Antibody Fv design against the copper amine oxidase-like protein of Paenibacillus taihuensis

Target sequence: MRCRFQEVAAAGPNDITYVNKDNRVMVPLTEGLMNKFGIEYVLSDDAVTVKSKGLEYTYRVGFDSVVCDEKLRFMDTVLEQHDGITYIPAQQVAEIIGATVSWDNEIKKLSVRLNG

Starting Fv, with heavy chain (HC) and light chain (LC) each numbered sequentially: VH: QVQLVQSGAEVKKPGSSVKVSCKASGGTLINYAVGWVRQAPGQGLEWVGSVLPIYDKTNYARKFQGRVTITADKSSNIAYMELTSLRFEDTAVYYCARRKVRLDDLDDDDYDYGMDVWGQGTTVTVSS VL: QSALTQPPSASGSPGQSVTISCTGTYNNIGGYKYVSWYQQHAGKVPKLMIFEVNKRPSGVPDRFSGSKSGNTASLTVSGLQAEDEADYYCSSDQYDLLSTVFGGGTKLTVL

Here is the predicted structure of the unmutated complex.
């Protein structure tokens, strides 16, 4: 019998995934990582458009706003940009794909469990 | 019929501050973005900043960062814009306007995302 | 500095059609549908004429129409009338709720 949850690959210990000043795990918006989640995205300066499962999400670097299906809501942290790389909260990725996340700070491992 | 009524004209000296009010009647500001737009004599429209009172969220045009504070009093249905360190080039008519924002937790069918209701404008003159 | 570029003027004779352009970027025009047009007569407050690229508020005549192609939005005024002489501003209402950018404005003259 297959488990309902699948663990997606965790980020290794380095600067790619980190815990920010709001105590939230941040993951890089890169093609390699987002492809693992089945996420398409467009970056243009500070604007971010993310597409998954027929939905479109709009963000901006430095802001906690999210627009999806023409409705506004807020995250508990902001998108960040460091050295030309844009970072999104891991919790936001989990919500987009219908998953749960856990972070092990000692081994710097992010675990993502899909709900089916 | 919603109306936005702004406070009266102001004459100010350089280096001083001005605070303009914008009161809604016949409707609410709580779940609308209240924008402040200025127009210098013979010039175009320039967005200064906005507030969304229900979440107490603000954003300011980069040009005004550090000099502008926009607030709202949800209980009185009044928004305010305060501009400090006034300069001669701040001479303008200052408008407030509301813009409907669809919020995830309110789910209404009203689609007007433009600034559909404008205040009458407040003339601010910076003169020595 | 305006993030949206409009021609400073446009003109037409009564009964003709005039199109006013508004050019921006992917981030304020091309990738978003929240483009609006405002009419402002001399000494008056601005009036919303078009929202969501091509929709008219109640009370705006259907001779005002909007469209968008790539990073350029357009307002077309058909059947031009003397009362259409005004300044016209495009704007982009950003998804972040709180940011709005305006074009520099176009003075429309009816000849």
């Amino acid at each position: 019998m297959r488990c309902r949850f699948q663990e997606v690959a965790a980020a290794g210990p380095n600067d790619i995934t980190y815990v920010n000043k709001d105590n939230r795990v941040m993951v890089p918006l890169t093609e390699g990582l987002m492809n693992k989640f089945g996420i398409e995205y467009v970056l243009s300066d500070d604007a971010v458009t993310v597409k998954s499962k027929g939905l479109e999400y709009t963000y901006r670097v430095g802001f906690d706003s999210v627009v999806c299906d023409e409705k506004l809501r807020f995250m508990d942290t902001v998108l960040e940009q460091h050295d030309g790389i844009t970072y999104i909260p891991a919790q936001q990725v989990a919500e987009i794909i219908g998953a749960t996340v856990s972070w092990d700070n000692e081994i710097k491992k992010l675990s993502v469990r899909l709900n089916g | 019929q919603v109306q936005l009524v702004q406070s009266g004209a102001e004459v100010k000296k350089p280096g001083s501050s001005v605070k303009v009010s914008c009161k809604a009647s016949g409707g609410t500001l709580i779940n609308y973005a209240v924008g402040w737009v200025r127009q210098a004599p013979g010039q175009g429209l320039e967005w200064v900043g906005s507030v969304l009172p229900i979440y107490d969220k603000t954003n300011y045009a980069r040009k005004f960062q550090g000099r502008v504070t926009i607030t709202a009093d949800k209980s009185s249905n009044i928004a305010y814009m305060e501009l400090t360190s006034l300069r001669f080039e701040d001479t303008a008519v200052y408008y407030c306007a509301r813009r409907k924002v669809r919020l995830d937790d309110l789910d209404d069918d009203d689609y007007d995302y433009g600034m559909d209701v404008w205040g009458q404008g407040t003339t601010v003159t910076v003169s020595s | 500095q305006s993030a949206l570029t409009q021609p400073p003027s446009a003109s037409g004779s009564p009964g003709q059609s005039v199109t006013i352009s508004c050019t921006g970027t992917y981030n304020n025009i091309g990738g978003y549908k929240y483009v609006s047009w405002y009419q402002q007569h001399a000494g008056k407050v601005p009036k919303l004429m078009i929202f969501e690229v091509n929709k008219r508020p109640s009370g705006v005549p259907d001779r005002f129409s909007g469209s968008k192609s790539g990073n350029t939005a357009s307002l077309t005024v058909s059947g031009l009338q003397a009362e259409d002489e005004a300044d016209y501003y495009c704007s982009s209402d950003q998804y972040d709720l709180l940011s709005t950018v305006f074009g520099g404005g176009t003075k429309l003259t009816v000849l």

All structures here are computed rather than measured, so every effect on binding is a prediction.

1. HC Asn59Trp + HC Asp104Glu + LC Leu98Ile, compared with the starting design, produces tighter predicted binding. In CDR-H2, HC Asn59 touches only target Phe63, whereas the broader tryptophan ring reaches Phe74 as well. In CDR-H3, HC Glu104 keeps the backbone hydrogen bond to target Leu72 and, one methylene longer than aspartate, adds a salt bridge to Arg73. In CDR-L3, LC Ile98 meets target Leu72, where leucine has no steady partner. Any of these gains could contribute. All three changes carry forward in the parent, the best design so far.

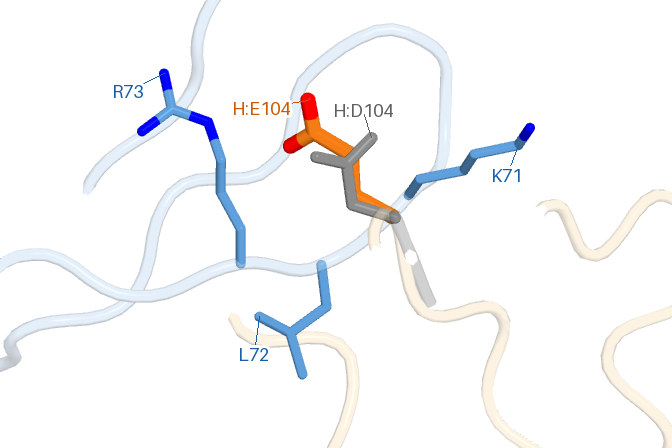
HC Asp104Glu, with the old side chain in gray, the new one in orange, and target Lys71, Leu72 and Arg73 in blue. Here and below, any dashes link polar atoms that lie close in one sampled model; the text counts only contacts that most of the models share.

2. The binder is changed by HC Trp59Asn + HC Glu104Asp + LC Gln94Lys, and what follows is a large predicted impairment. The variant has no reliable bound arrangement, so its contacts cannot be read. The HC reversions presumably give up the added contact with target Phe74 and the salt bridge to Arg73. In CDR-L3, LC Gln94 only grazes target Arg60, which a lysine might repel. The parent stays.

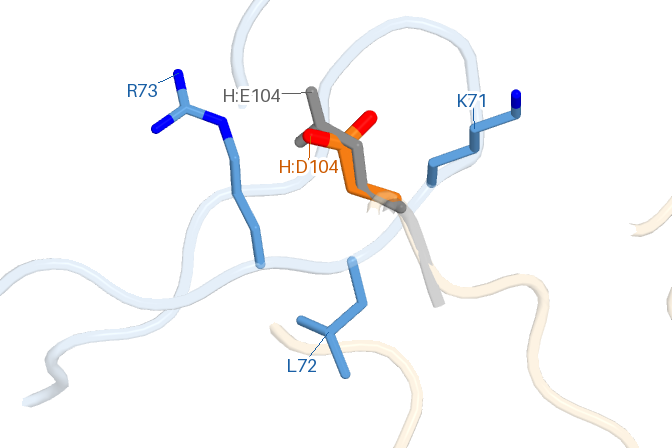
HC Glu104Asp beside target Lys71, Leu72 and Arg73.

3. Binding is evaluated for LC Gln94Glu + LC Leu97Trp, which is predicted to hurt it. In the parent's CDR-L3, LC Gln94 lies at the edge of target Arg60 and LC Leu97 rests on target Val67. An acid near arginine and a larger hydrophobe near valine both look chemically reasonable, but the variant cannot be placed with confidence, and the contacts do not explain the loss. The pair is set aside.

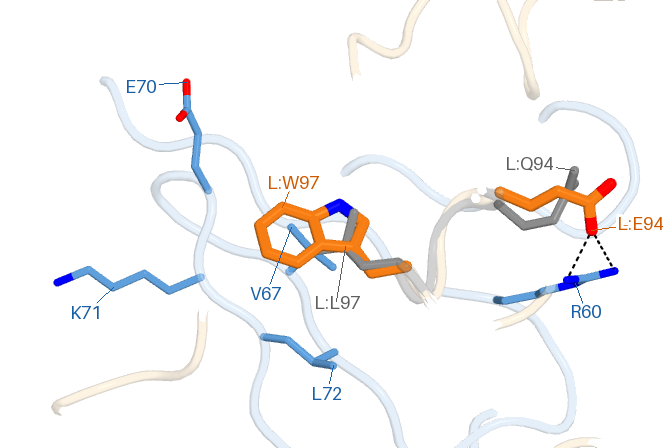
LC Gln94Glu + LC Leu97Trp with target Arg60, Val67, Glu70, Lys71 and Leu72.

4. LC Asp93Tyr + LC Leu97Trp is expected to leave the binder holding the target far more tightly. LC Trp97 keeps the contact with target Val67 and extends to Leu72, covering more nonpolar strand surface. LC position 93, also in CDR-L3, has no steady contact before or after. Elsewhere, LC Asn27 gains contact with target Ala47, LC Tyr34 hydrogen-bonds to target Glu70, and LC Gln94 settles against target Arg60. Since the same tryptophan appears in round 3, its value may depend on its neighbors, with LC Tyr93 perhaps acting through loop shape. Both changes enter the parent.

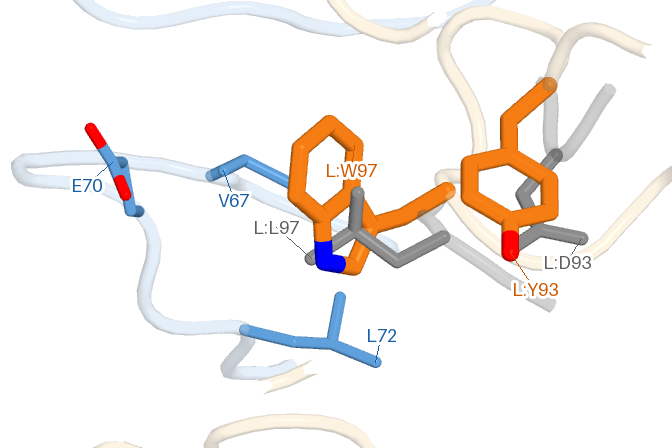
LC Asp93Tyr + LC Leu97Trp with target Val67, Glu70 and Leu72.

5. Predicted effect on affinity of HC Asp107Tyr + LC Tyr95Phe + LC Asp96Asn: strongly detrimental. Removing the acids costs the salt bridges from HC Asp107 in CDR-H3 to target Lys71 and from LC Asp96 in CDR-L3 to target Arg60. LC Asn96 also loses the backbone hydrogen bond to target Ser65 and retains only Phe63. LC Tyr95 lies across target Ala47, Val48, Thr58, Tyr59 and Arg60, while phenylalanine reaches just Ala47 and Arg60. The binder shifts, and HC Trp59 parts from target Phe63. Lost charge pairing is a plausible cause, though the missing hydroxyl may matter too. The parent stays.

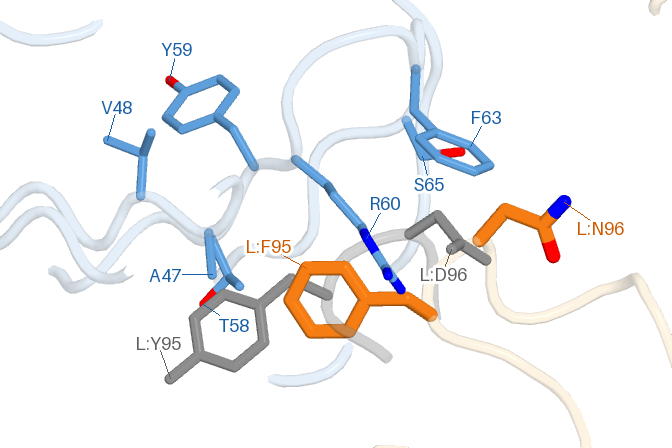
LC Tyr95Phe + LC Asp96Asn with target Ala47, Val48, Thr58, Tyr59, Arg60, Phe63 and Ser65.

6. LC Tyr32His + LC Gln94Glu, compared with the parent, produces tighter modelled binding. LC position 32, in CDR-L1, has no lasting target contact with either residue. LC Glu94 still leans on target Arg60, without a salt bridge, and sits near the like charge of Asp46. LC Asn27 gains a hydrogen bond to target Asp46, and LC Trp97 trades target Leu72 for Thr58. The changed residues' own contacts do not explain the gain, which may be indirect. LC Glu94 and Trp97, unfavorable together in round 3, are accommodated in this background. Both changes are kept.

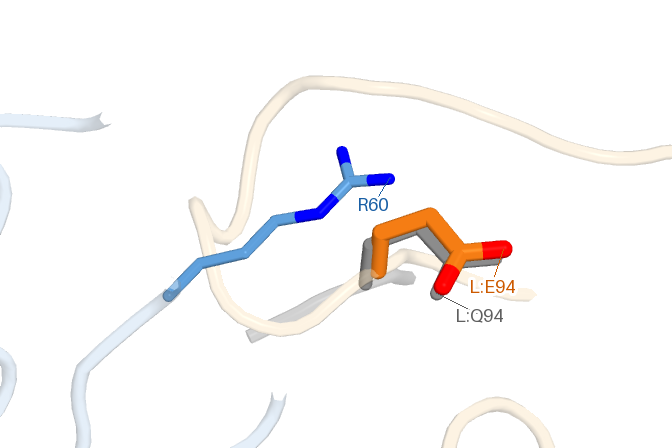
LC Gln94Glu beside target Arg60.

7. The binder is changed by HC Val101Thr + LC Asn27Phe + LC Tyr34Phe, and severe impairment of predicted binding follows. In CDR-H3, the more polar threonine loses valine's contact with target Leu72. In CDR-L1, LC Phe27 still touches target Ser44 and Ala47 but gives up asparagine's hydrogen bonds to Ser44 and Asp46. LC Phe34 touches target Glu70 but lacks the hydroxyl to bond with it, and LC Tyr26 leaves target Ser44. Nonpolar contact seems a poor substitute for hydrogen bonding here, although no change is tested alone. None is kept.

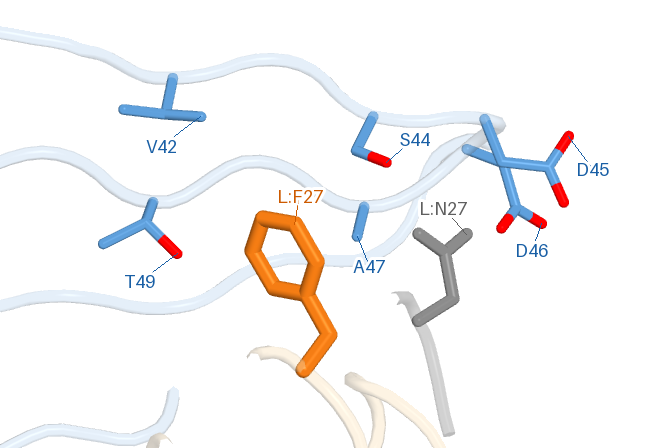
LC Asn27Phe with target Val42, Ser44, Asp45, Asp46, Ala47 and Thr49.

8. Binding is evaluated for HC Tyr55Met + HC Leu103Trp, which hurts it badly in the prediction. In the parent, HC Tyr55 of CDR-H2 lies against target Phe74, and HC Leu103 of CDR-H3 against target Leu72. No dependable complex emerges for the variant. Both replacements are hydrophobic, which suggests that shape matters: methionine lacks a flat ring, and tryptophan may crowd the space around target Leu72. The parent stays.

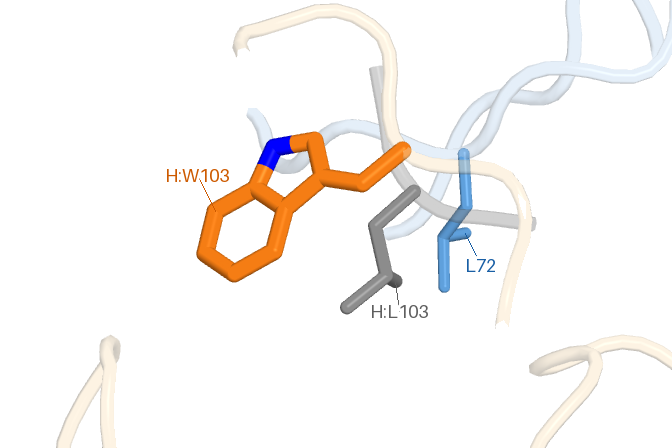
HC Leu103Trp beside target Leu72.

9. LC Tyr34Phe + LC Tyr95Val is expected to leave the binder holding the target less tightly. LC position 34 again loses its hydrogen bond to target Glu70. The short LC Val95 retains target Ala47, Thr58 and Arg60 but misses Val48 and Tyr59, and CDR-L1 loses contacts with target Ser44. HC Arg102 gains a hydrogen bond to the target Glu70 backbone, and LC Trp97 now touches target Glu70 and Lys71, but these apparently fail to compensate. Both tyrosines stay.

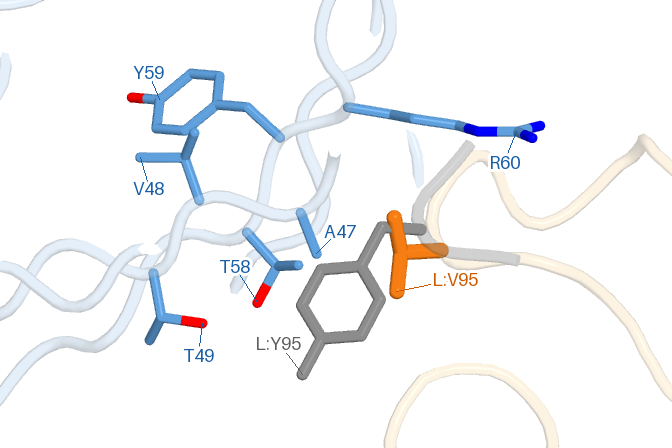
LC Tyr95Val with target Ala47, Val48, Thr49, Thr58, Tyr59 and Arg60.

10. Computed effect on affinity of HC Lys57Arg + HC Leu103Pro: highly detrimental. In the parent's CDR-H2, HC Lys57 pairs with target Asp64 and lies along Phe74, while HC Leu103 touches target Leu72. The variant's placement is uncertain. Arginine preserves the charge, so proline is the likelier culprit: it could distort the backbone between HC Arg102 and Glu104, which both hydrogen-bond to the main chain of target Leu72. This round cannot clear arginine, however, and neither change is kept.

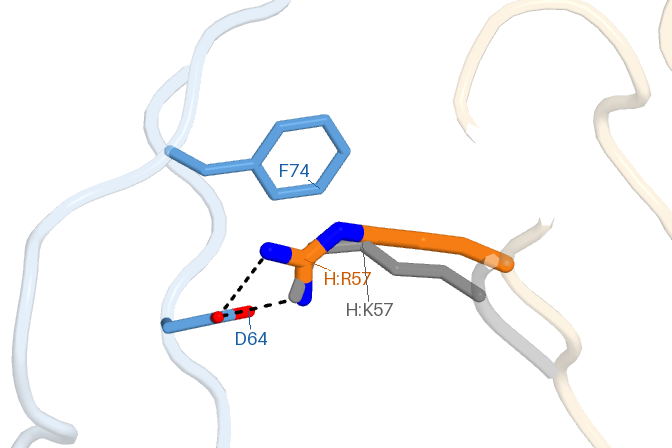
HC Lys57Arg with target Asp64 and Phe74.

11. The binder is changed by HC Trp59Asn + HC Glu104Asp + LC Tyr95Gly, and the computed result is a major impairment. No trustworthy binding geometry is found. As in round 2, the reversions remove the ring that spans target Phe63 and Phe74 and shorten the acid that reaches Arg73. Glycine also strips away the side chain covering the strand surface around target Val48 and Tyr59, and may loosen CDR-L3. The parent stays.

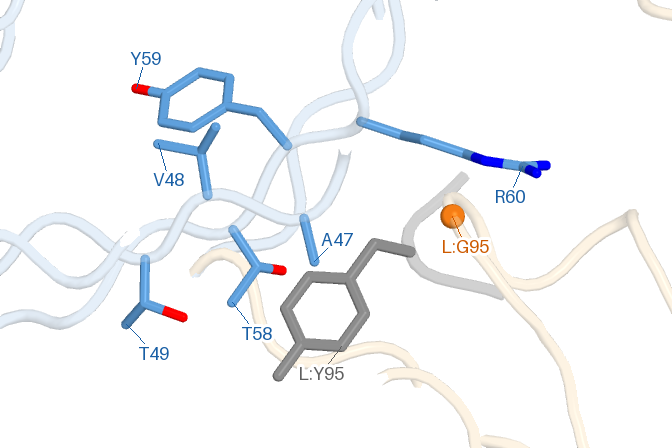
LC Tyr95Gly, laid onto the parent's pose, with target Ala47, Val48, Thr49, Thr58, Tyr59 and Arg60.

12. Binding is evaluated for HC Tyr55Met + HC Lys57Trp, which is predicted to hurt it greatly. Both original residues touch target Phe74, and the lysine also pairs with target Asp64. The new contacts are unknown because the model settles on no convincing complex. Tryptophan cannot make that salt bridge and may be too bulky near HC Trp59. HC Met55 again comes with another change, so its own cost is unresolved. Both are dropped.

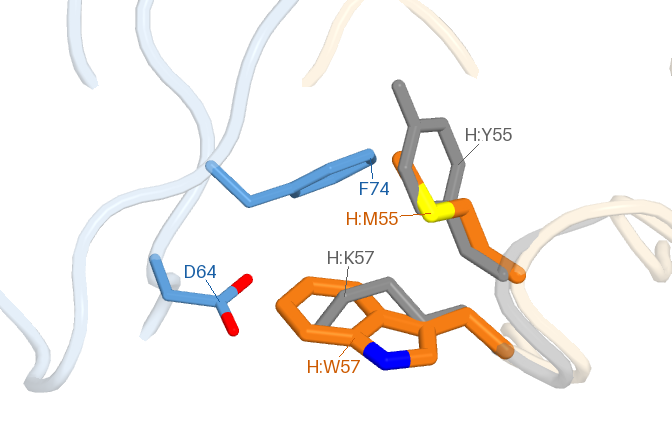
HC Tyr55Met + HC Lys57Trp, laid onto the parent's pose, with target Asp64 and Phe74.

13. HC Val101Ser + HC Arg102Ile leaves the binder, by prediction, holding the target far less tightly. In the parent, HC Val101 touches target Leu72, while HC Arg102 forms a salt bridge with target Glu70, lies against Lys71 despite their like charges, and bonds backbone to backbone with Leu72. The variant cannot be positioned reliably. Serine offers less nonpolar surface and isoleucine has no charge, so CDR-H3 plausibly loses both kinds of grip. The parent stays.

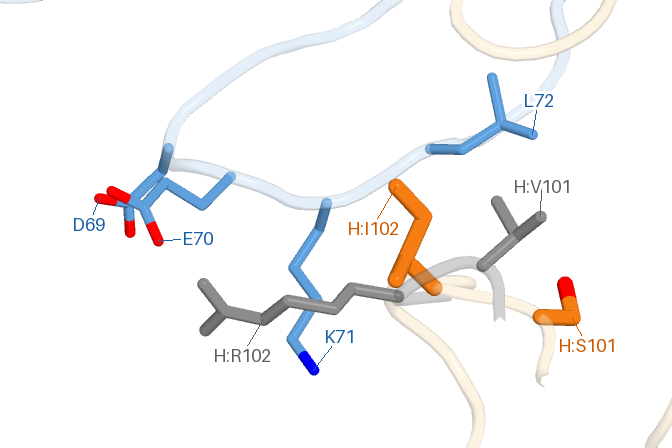
HC Val101Ser + HC Arg102Ile with target Asp69, Glu70, Lys71 and Leu72.

14. Expected effect on affinity of HC Glu104Asn + LC Tyr95Glu: severely detrimental. With no credible bound structure, the explanation rests on the parent's contacts. Neutral asparagine cannot replace the salt bridge from HC Glu104 to target Arg73. Glutamate at LC position 95 puts a charge where a ring covers target Ala47, Val48 and Tyr59, probably a poor exchange even with Arg60 nearby. Neither change is kept.

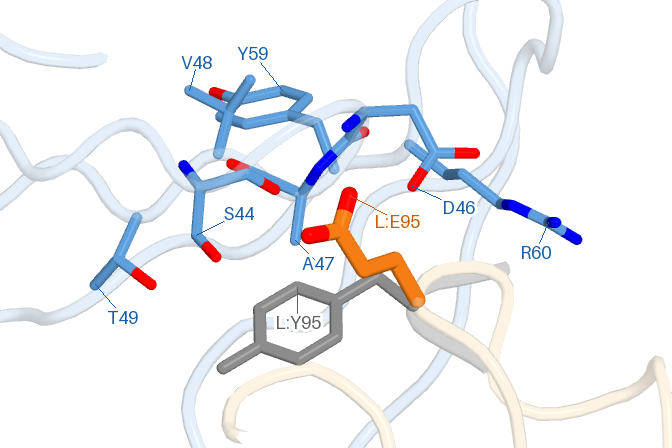
LC Tyr95Glu, laid onto the parent's pose, with target Ser44, Asp46, Ala47, Val48, Thr49, Tyr59 and Arg60.

15. HC Tyr55Lys + LC Tyr95Ile, compared with the parent, produces much looser predicted binding. HC Lys55 still touches target Phe74, though without an aromatic face. LC Ile95, like valine in round 9, keeps target Ala47, Thr58 and Arg60 but loses Val48 and Tyr59. LC Trp97 moves from target Thr58 toward Glu70, Lys71 and Leu72, and LC Asn27 no longer nestles against target Ser44. The recurring pattern suggests that branched aliphatic side chains cannot fill the place of LC Tyr95. The parent stays.

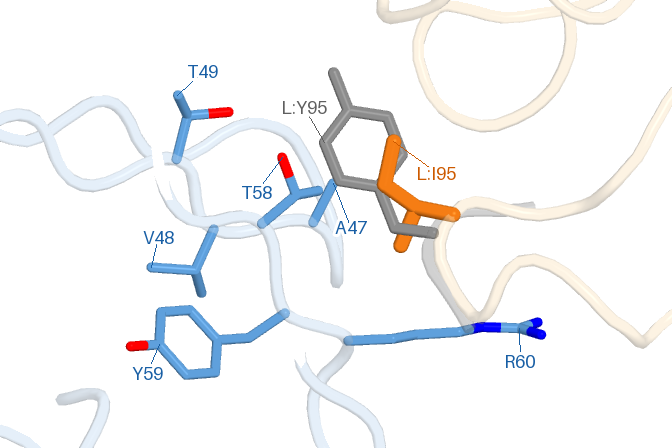
LC Tyr95Ile with target Ala47, Val48, Thr49, Thr58, Tyr59 and Arg60.

The best design overall comes from round 6 and carries HC Asn59Trp + HC Asp104Glu + LC Tyr32His + LC Asp93Tyr + LC Gln94Glu + LC Leu97Trp + LC Leu98Ile. Its interface is confidently modelled, and its predicted binding is far better than that of the starting design.

Final sequence: VH: QVQLVQSGAEVKKPGSSVKVSCKASGGTLINYAVGWVRQAPGQGLEWVGSVLPIYDKTWYARKFQGRVTITADKSSNIAYMELTSLRFEDTAVYYCARRKVRLEDLDDDDYDYGMDVWGQGTTVTVSS VL: QSALTQPPSASGSPGQSVTISCTGTYNNIGGHKYVSWYQQHAGKVPKLMIFEVNKRPSGVPDRFSGSKSGNTASLTVSGLQAEDEADYYCSSYEYDWISTVFGGGTKLTVL

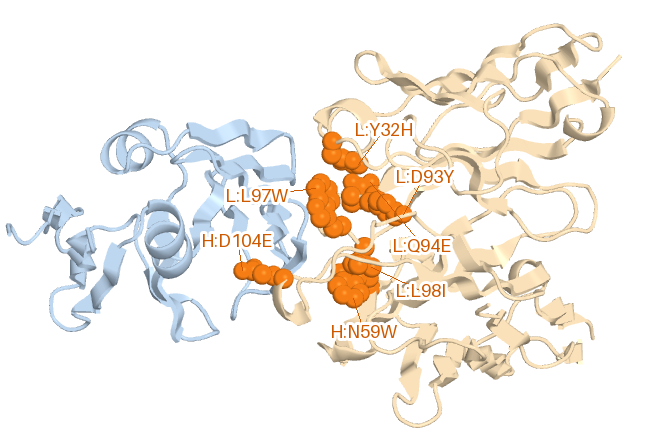
The whole final complex, with the target in pale blue, the binder in pale orange and the side chains that differ from the start as orange spheres.

For this target, the predictions favor well-fitted hydrophobic cover of its exposed nonpolar residues. That means aromatic rings at HC 55 and 59 around target Phe74 and Phe63, aliphatic side chains at HC 101, HC 103 and LC 98 around target Leu72, and tryptophan at LC 97 over target Val67. At LC 95 they favor tyrosine, which spans the strand surface at target Ala47, Val48 and Thr58 to Arg60.

Around these contacts they favor complementary charges: HC Lys57 for target Asp64, HC Arg102 and LC Lys33 for target Glu70, HC Asp107 for target Lys71, HC Glu104 for target Arg73, and LC Asp96 for target Arg60. They also favor hydrogen-bonding side chains at LC 27 and 34, and a CDR-H3 backbone able to pair with target Leu72.

The predictions disfavor combinations that neutralize the salt bridges, make the hydrogen-bonding residues nonpolar, replace LC Tyr95, or put proline or tryptophan at HC 103. Because changes always come in groups, each single-position preference is an inference, and LC Glu94 with Trp97 is favored only in a background that also has LC Tyr93 and His32.